# Side-chain replacements in a nanobody against a YpoC-like protein

Target, a YpoC-like domain-containing protein from Planococcaceae: MPSQKLTENEIAPFFAEWAVIREQLISLHRERSRQAAVTAADAIALYECLLLHCAEYDLMPVNGKERLHFIKANSGNYAAFRQLDELFSEMKKKIAVKRSQLNNANGAGAVPEGHGS

Starting nanobody (VHH): QVQLQESGGGLVQPGGSLRLSCAASGSVSGIFMMGWYRQPPGKQREWVATILASGGTNYADSVKGRFAISRDNAKNTVYLQMNDLKPEDTAVYYCNAVQPSSISWGQGTQVTVSS

Here is the predicted structure of the unmutated complex.
Amino acid sequence: MPSQKLTENEIAPFFAEWAVIREQLISLHRERSRQAAVTAADAIALYECLLLHCAEYDLMPVNGKERLHFIKANSGNYAAFRQLDELFSEMKKKIAVKRSQLNNANGAGAVPEGHGS
Amino acid sequence: QVQLQESGGGLVQPGGSLRLSCAASGSVSGIFMMGWYRQPPGKQREWVATILASGGTNYADSVKGRFAISRDNAKNTVYLQMNDLKPEDTAVYYCNAVQPSSISWGQGTQVTVSS
Repeated sequence: MPSQKLTENEIAPFFAEWAVIREQLISLHRERSRQAAVTAADAIALYECLLLHCAEYDLMPVNGKERLHFIKANSGNYAAFRQLDELFSEMKKKIAVKRSQLNNANGAGAVPEGHGS
Repeated sequence: QVQLQESGGGLVQPGGSLRLSCAASGSVSGIFMMGWYRQPPGKQREWVATILASGGTNYADSVKGRFAISRDNAKNTVYLQMNDLKPEDTAVYYCNAVQPSSISWGQGTQVTVSS
């Protein structure tokens, strides 16, 4: 069921885990810990799983492949963390928009609201 | 397809302990993370704990210090050790497994904490 892949139950695990890892990365970067690169590897894998989960809908942040390449090459630094944070946020928004579009396509007769205003 | 089977739920008194198991079978290659969620009576499903392929573990604030998630890779099984159980821990507990292109959920096991 393609449209079910974007439901809240199907998406929430990715963002629940990202919320936790994101807090860890913030703390690790504040402490300038070398552990940031290790934790970043988990975050990158999570993001890639999210991309593949959504692959049939062609959801990708603007310049997403190049940005991910930068992140992988620089995974221990703060700029890469900031880029990854933006990629997750952009994916969340694109998923929400796509979910809404799919719901509207299924709602036959949901045309222009015939009420004018 | 990954198939997940939870077990180990039951009735326990406040302060007691239970150990849940989640056995993964089928196409288990590439599981990135496994986790436990719970659905209390009349409430929405909520996250409890996660274990990553790297071995990293994370917990919801409400269970930190009381619950421990672990994994036996040889058996493709994840465990949730629940100690110092409280009535608010009463829920159906679900296991999930996340692979690059799919999420699998178990059917749940009931945990009831009651005197």

Numbering runs sequentially along each chain, not by an antibody scheme. The site is largely helical, with nonpolar target residues (P13, F14, V20, A45, L46, C49) alongside acidic ones (E10, E17, D42). The nanobody meets it with all three CDRs and part of the framework. All structures and binding effects here are computed, not measured. Each mutant is built from and compared with the incumbent, the leading design at that point.

## F32I

Binder F32, in CDR1, rests against target A45, L46 and C49. With isoleucine here, predicted binding is essentially unchanged, and the starting design remains the incumbent. I32 loses A45 but keeps L46 and C49, suggesting that this patch does not require an aromatic ring.

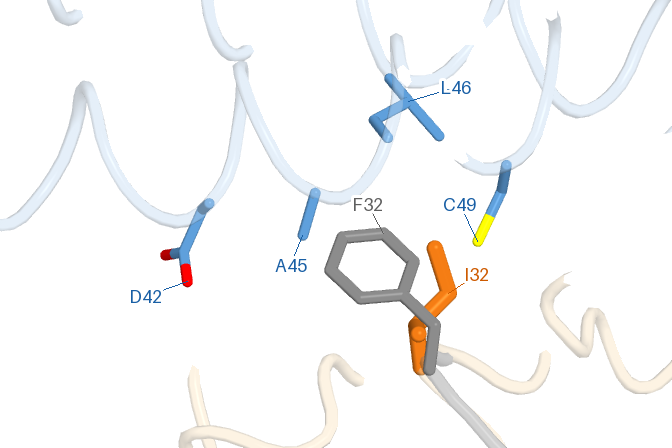
F32I beside target D42, A45, L46 and C49, with the old side chain gray, the new one orange and target residues blue. Each close-up shows one of several predicted models, with close polar atoms joined by dashes; the text counts only contacts that most of the models share.

## F32L and T50N

This mutant pairs leucine at binder position 32 with replacement of CDR2 residue T50, which touches and hydrogen-bonds to target E17. It is predicted to destabilize the complex greatly. No reliable binding arrangement emerges. Asparagine may fit poorly against E17, but the two effects cannot be separated.

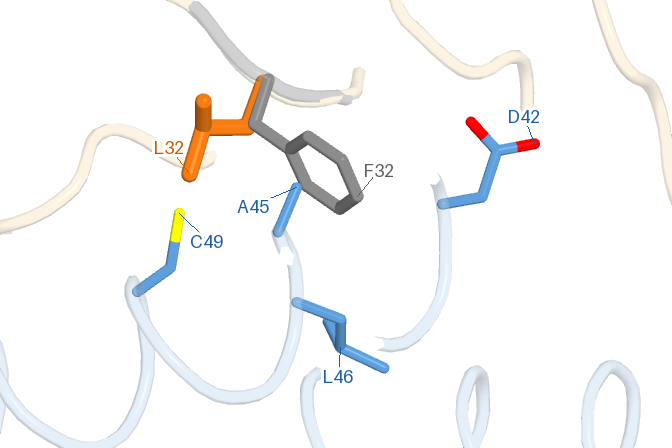
F32L overlaid on the incumbent's pose, near target A45, L46 and C49.

## S101K

Binder S101, in CDR3, hydrogen-bonds through its backbone to target K5. Lysine leaves predicted binding about the same and is not adopted. K101 retains the bond, as expected for a contact that does not use the side chain.

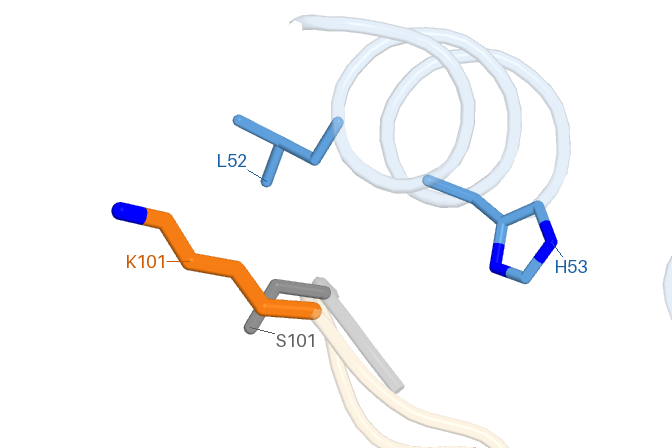
S101K with target L52 and H53.

## N58Y and V98I

In CDR2, binder N58 hydrogen-bonds to target E17 and Q24 and touches V20; in CDR3, V98 contacts target F14. Predicted binding is sharply reduced when both are replaced. Both new side chains are larger, but the nanobody's placement is too uncertain to show whether either causes crowding.

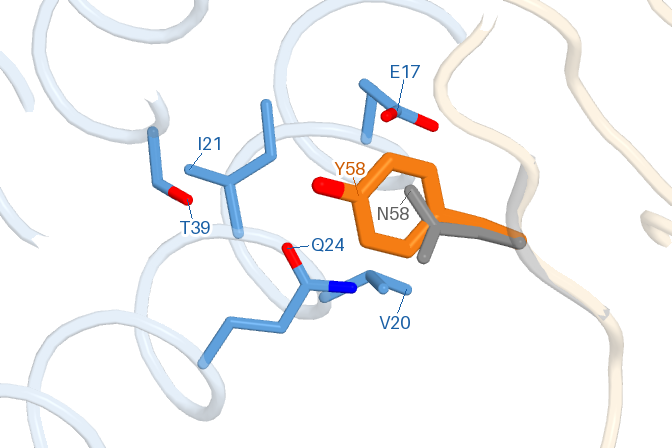
N58Y overlaid on the incumbent's pose, near target E17, V20, I21 and Q24.

## F32L and P100T

Here the leucine at binder position 32 accompanies replacement of CDR3 residue P100, which touches target L52 and shares a backbone hydrogen bond with target H53. The pair is predicted to destabilize the complex severely, leaving no dependable model of the interface. F32L now appears in two unfavorable mutants, but never alone, so its responsibility is unproven.

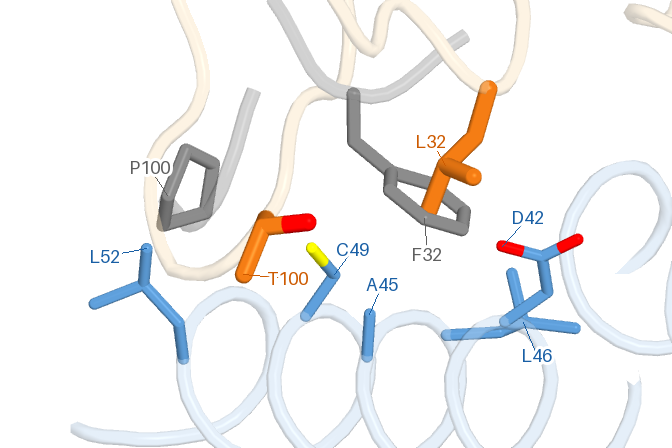
F32L and P100T with target A45, L46, C49 and L52.

## S101N and I103T

Both replacements lie in CDR3, where S101 bonds to target K5 and I103 lies against target E10, P13, F14 and H53. Predicted binding is greatly improved, and this mutant becomes the incumbent.

N101 keeps the backbone bond to K5, while T103 hydrogen-bonds to both the side chain and backbone of E10. Elsewhere, binder R45 gains a hydrogen bond to target N9, V98 reaches target P13, and P100 reaches target C49. A small hydroxyl-bearing residue plausibly suits the acidic E10 in this pose, although neither replacement is tested alone.

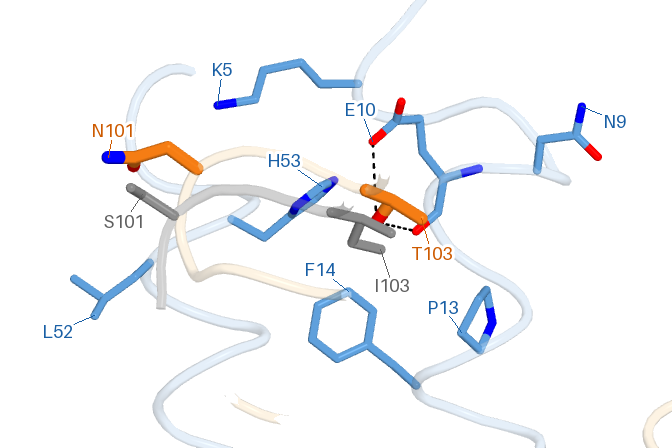
S101N and I103T with target K5, N9, E10, P13, F14 and H53.

## P100G and T103R

Binder P100 now touches target C49 and L52 and bonds to H53, while T103 engages target E10. Replacing both strongly reduces predicted binding, and no trustworthy pose results. Glycine may loosen the loop, or arginine may be too long to reproduce threonine's bonds despite its complementary charge.

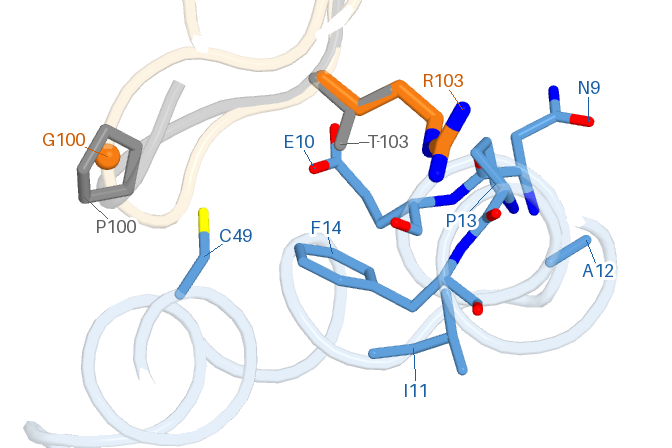
T103R overlaid on the incumbent's pose, near target N9, E10, P13 and F14.

## L52F

Binder L52, in CDR2, sits against target E17 and D42. Phenylalanine is predicted to destabilize the complex greatly. The mutant cannot be placed with confidence, so contacts offer no explanation; the ring may be hard to accommodate with the neighboring residues as they stand.

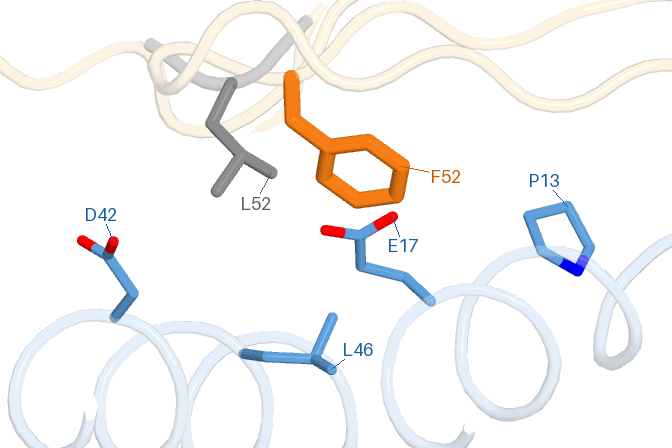
L52F with target P13, E17, D42 and L46.

## N58R and P100F

These replacements alter binder N58, the partner of target E17, V20 and Q24, and binder P100, next to target C49, L52 and H53. A large reduction in binding is predicted, with no well-defined interface. Added bulk at either position could be responsible, and placing a positive charge near E17 is evidently not enough to compensate.

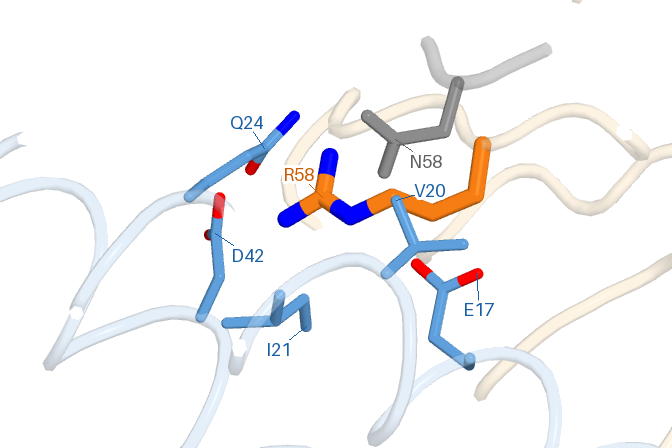
N58R with target E17, V20, I21, Q24 and D42.

## F32Y

This replacement adds a hydroxyl to the binder ring that faces target A45, L46 and C49. Predicted binding is reduced, and the incumbent stays. Y32 keeps those contacts and adds hydrogen bonds to the backbone of target D42 and L46. The new bonds may not repay the cost of stripping water from a hydroxyl in a nonpolar patch.

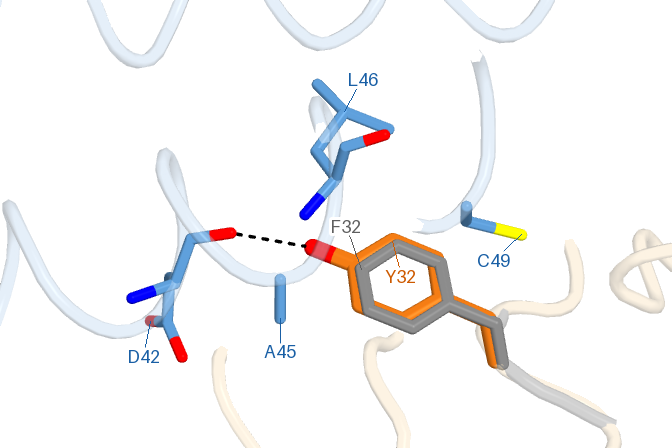
F32Y with target D42, A45, L46 and C49.

## N58W

Tryptophan replaces the binder asparagine that bonds to target E17 and Q24 beside V20. The change is predicted to destabilize the complex severely, and the binding geometry becomes uncertain. The fused rings may be too broad for this space, or unable to offer a substitute for the lost hydrogen bonds.

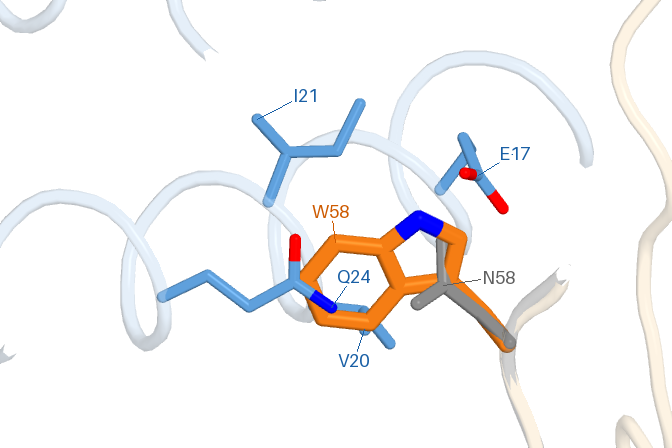
N58W overlaid on the incumbent's pose, near target E17, V20, I21 and Q24.

## N96L

Binder N96, at the base of CDR3, touches target P13. With leucine, predicted binding is reduced. L96 still touches P13, but other contacts disappear: binder M33 with target L46, R45 with target N9, and V98 with P13. Asparagine may therefore help position the surrounding binder residues.

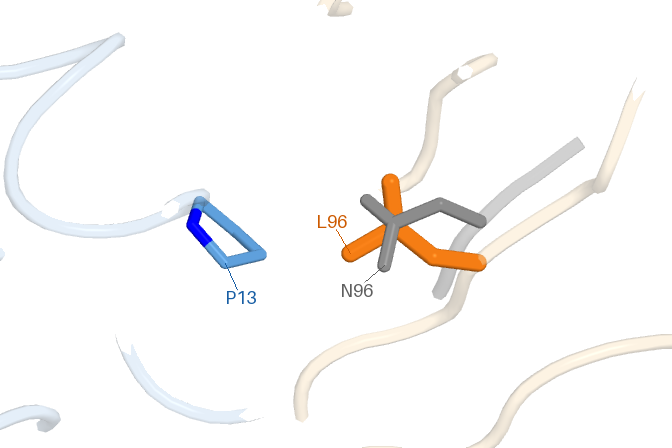
N96L with target P13.

## L52D and S54D

Binder L52 contacts target E17 and D42, and nearby S54 hydrogen-bonds to D42. Converting both to aspartate greatly reduces predicted binding. No credible pose is available to inspect, but repulsion is a likely cause, since the new carboxylates would face acidic target residues.

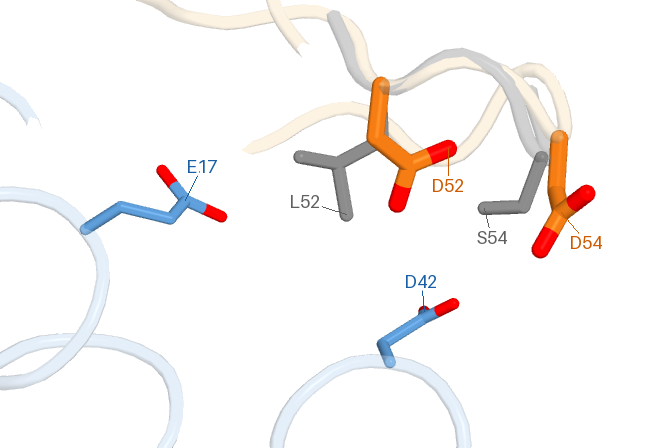
L52D and S54D overlaid on the incumbent's pose, near target E17 and D42.

## P100Q

Glutamine replaces the binder proline that touches target C49 and L52 and bonds to the H53 backbone. Predicted binding is about the same, so the incumbent is retained. Q100 keeps only the contact with target L52. Neither the proline ring nor that backbone bond appears essential, which cautions against blaming proline loss alone in the earlier double mutants.

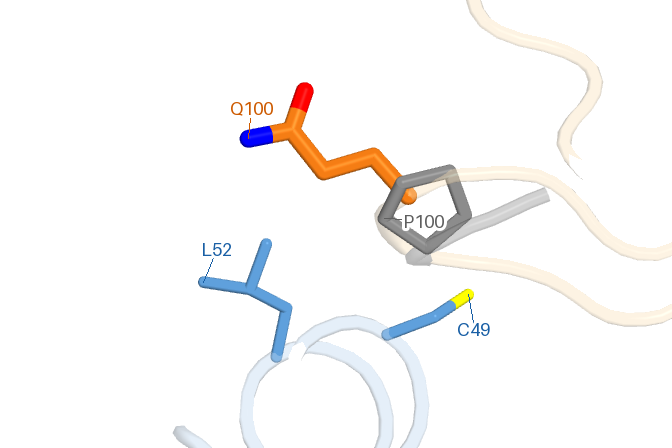
P100Q with target C49 and L52.

## N58Y

Tyrosine alone now replaces binder N58, which bonds to target E17 and Q24 and touches V20. The replacement is predicted to stabilize the complex and is carried forward.

Y58 lies against target V20, I21, Q24 and D42 and hydrogen-bonds to D42. Its broader packing and new bond apparently outweigh the loss of asparagine's bonds and of a bond between binder T103 and target E10. The earlier N58Y mutant also carried V98I and lacked S101N and I103T; either difference could explain the contrast.

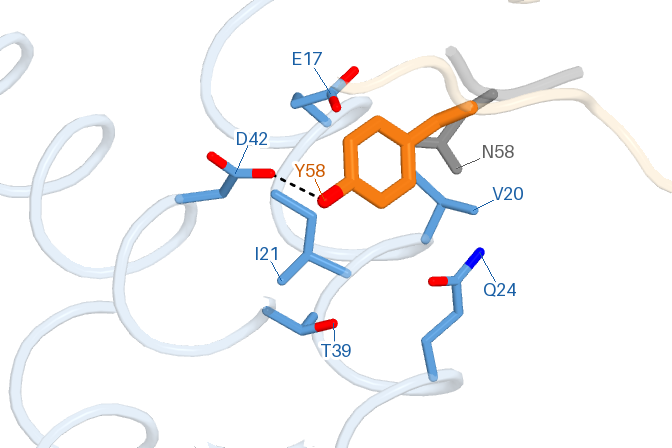
N58Y with target E17, V20, I21, Q24, T39 and D42.

## L52F and T103I

In the incumbent, binder L52 touches target D42, and T103 touches and hydrogen-bonds to target E10. With phenylalanine at 52 and isoleucine restored at 103, predicted binding is improved, and the mutant becomes the incumbent.

The pose shifts. F52 contacts target I21, D42 and A45, while I103 now rests against target C49, L52 and H53. Binder R45 forms a salt bridge with E10, Q44 reaches target N9, and M33 trades target P13 for C49. Binder F32 loses target L46 and C49.

L52F alone was strongly unfavorable before Y58 was present, so its effect seems to depend on context. The shift may give both new side chains nonpolar partners while R45 takes over E10, but neither replacement can be credited separately.

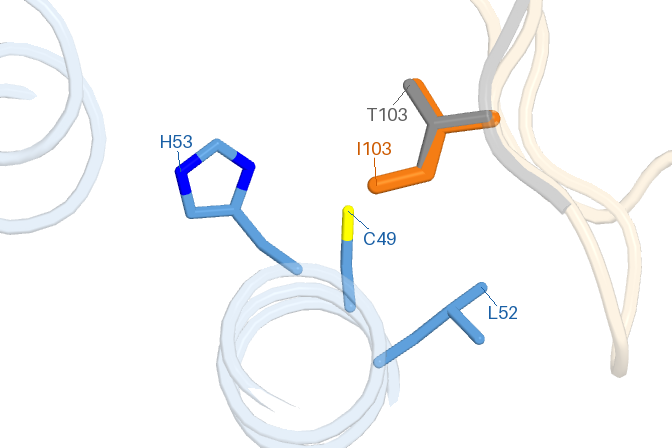
T103I with the previous binder overlaid on the new pose, beside target C49, L52 and H53.

## The final design

Best design overall: QVQLQESGGGLVQPGGSLRLSCAASGSVSGIFMMGWYRQPPGKQREWVATIFASGGTYYADSVKGRFAISRDNAKNTVYLQMNDLKPEDTAVYYCNAVQPNSISWGQGTQVTVSS

It differs from the start by L52F, N58Y and S101N. Its interface is modelled with confidence, and its predicted binding is greatly improved over the starting nanobody's.

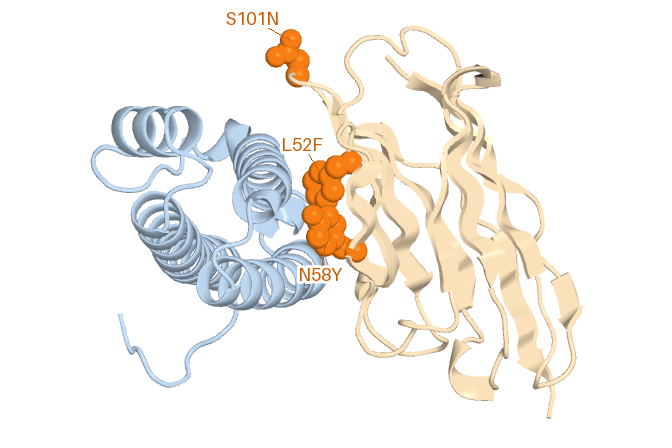
The final complex, with the target pale blue, the binder pale orange and side chains that differ from the start as orange spheres.

## What the predictions favor

CDR2 carries much of the modelled interface. The predictions favor tyrosine at binder 58, covering target I21 and Q24 while bonding to D42, and small hydroxyl-bearing residues, T50 and S54, facing target E17 and D42. Phenylalanine at binder 52 is favored only in the design that also has Y58 and I103.

The target's A45, L46 and C49 patch takes nonpolar partners: binder F32, M33, V98 and I103. The preference at 103 appears to follow the pose, with threonine against target E10 and isoleucine against target C49, L52 and H53. The framework also contributes: Y37 and W47 cover target P13, W47 extends to E17 and V20, and R45 supplies a positive charge for E10.

Binder positions 100 and 101 tolerate some polar replacements. The predictions disfavor paired aspartates at 52 and 54, tryptophan at 58, tyrosine at 32 and leucine at 96. They also show that an added hydrogen bond need not help, and that a replacement unfavorable in one design can be part of an improvement in another.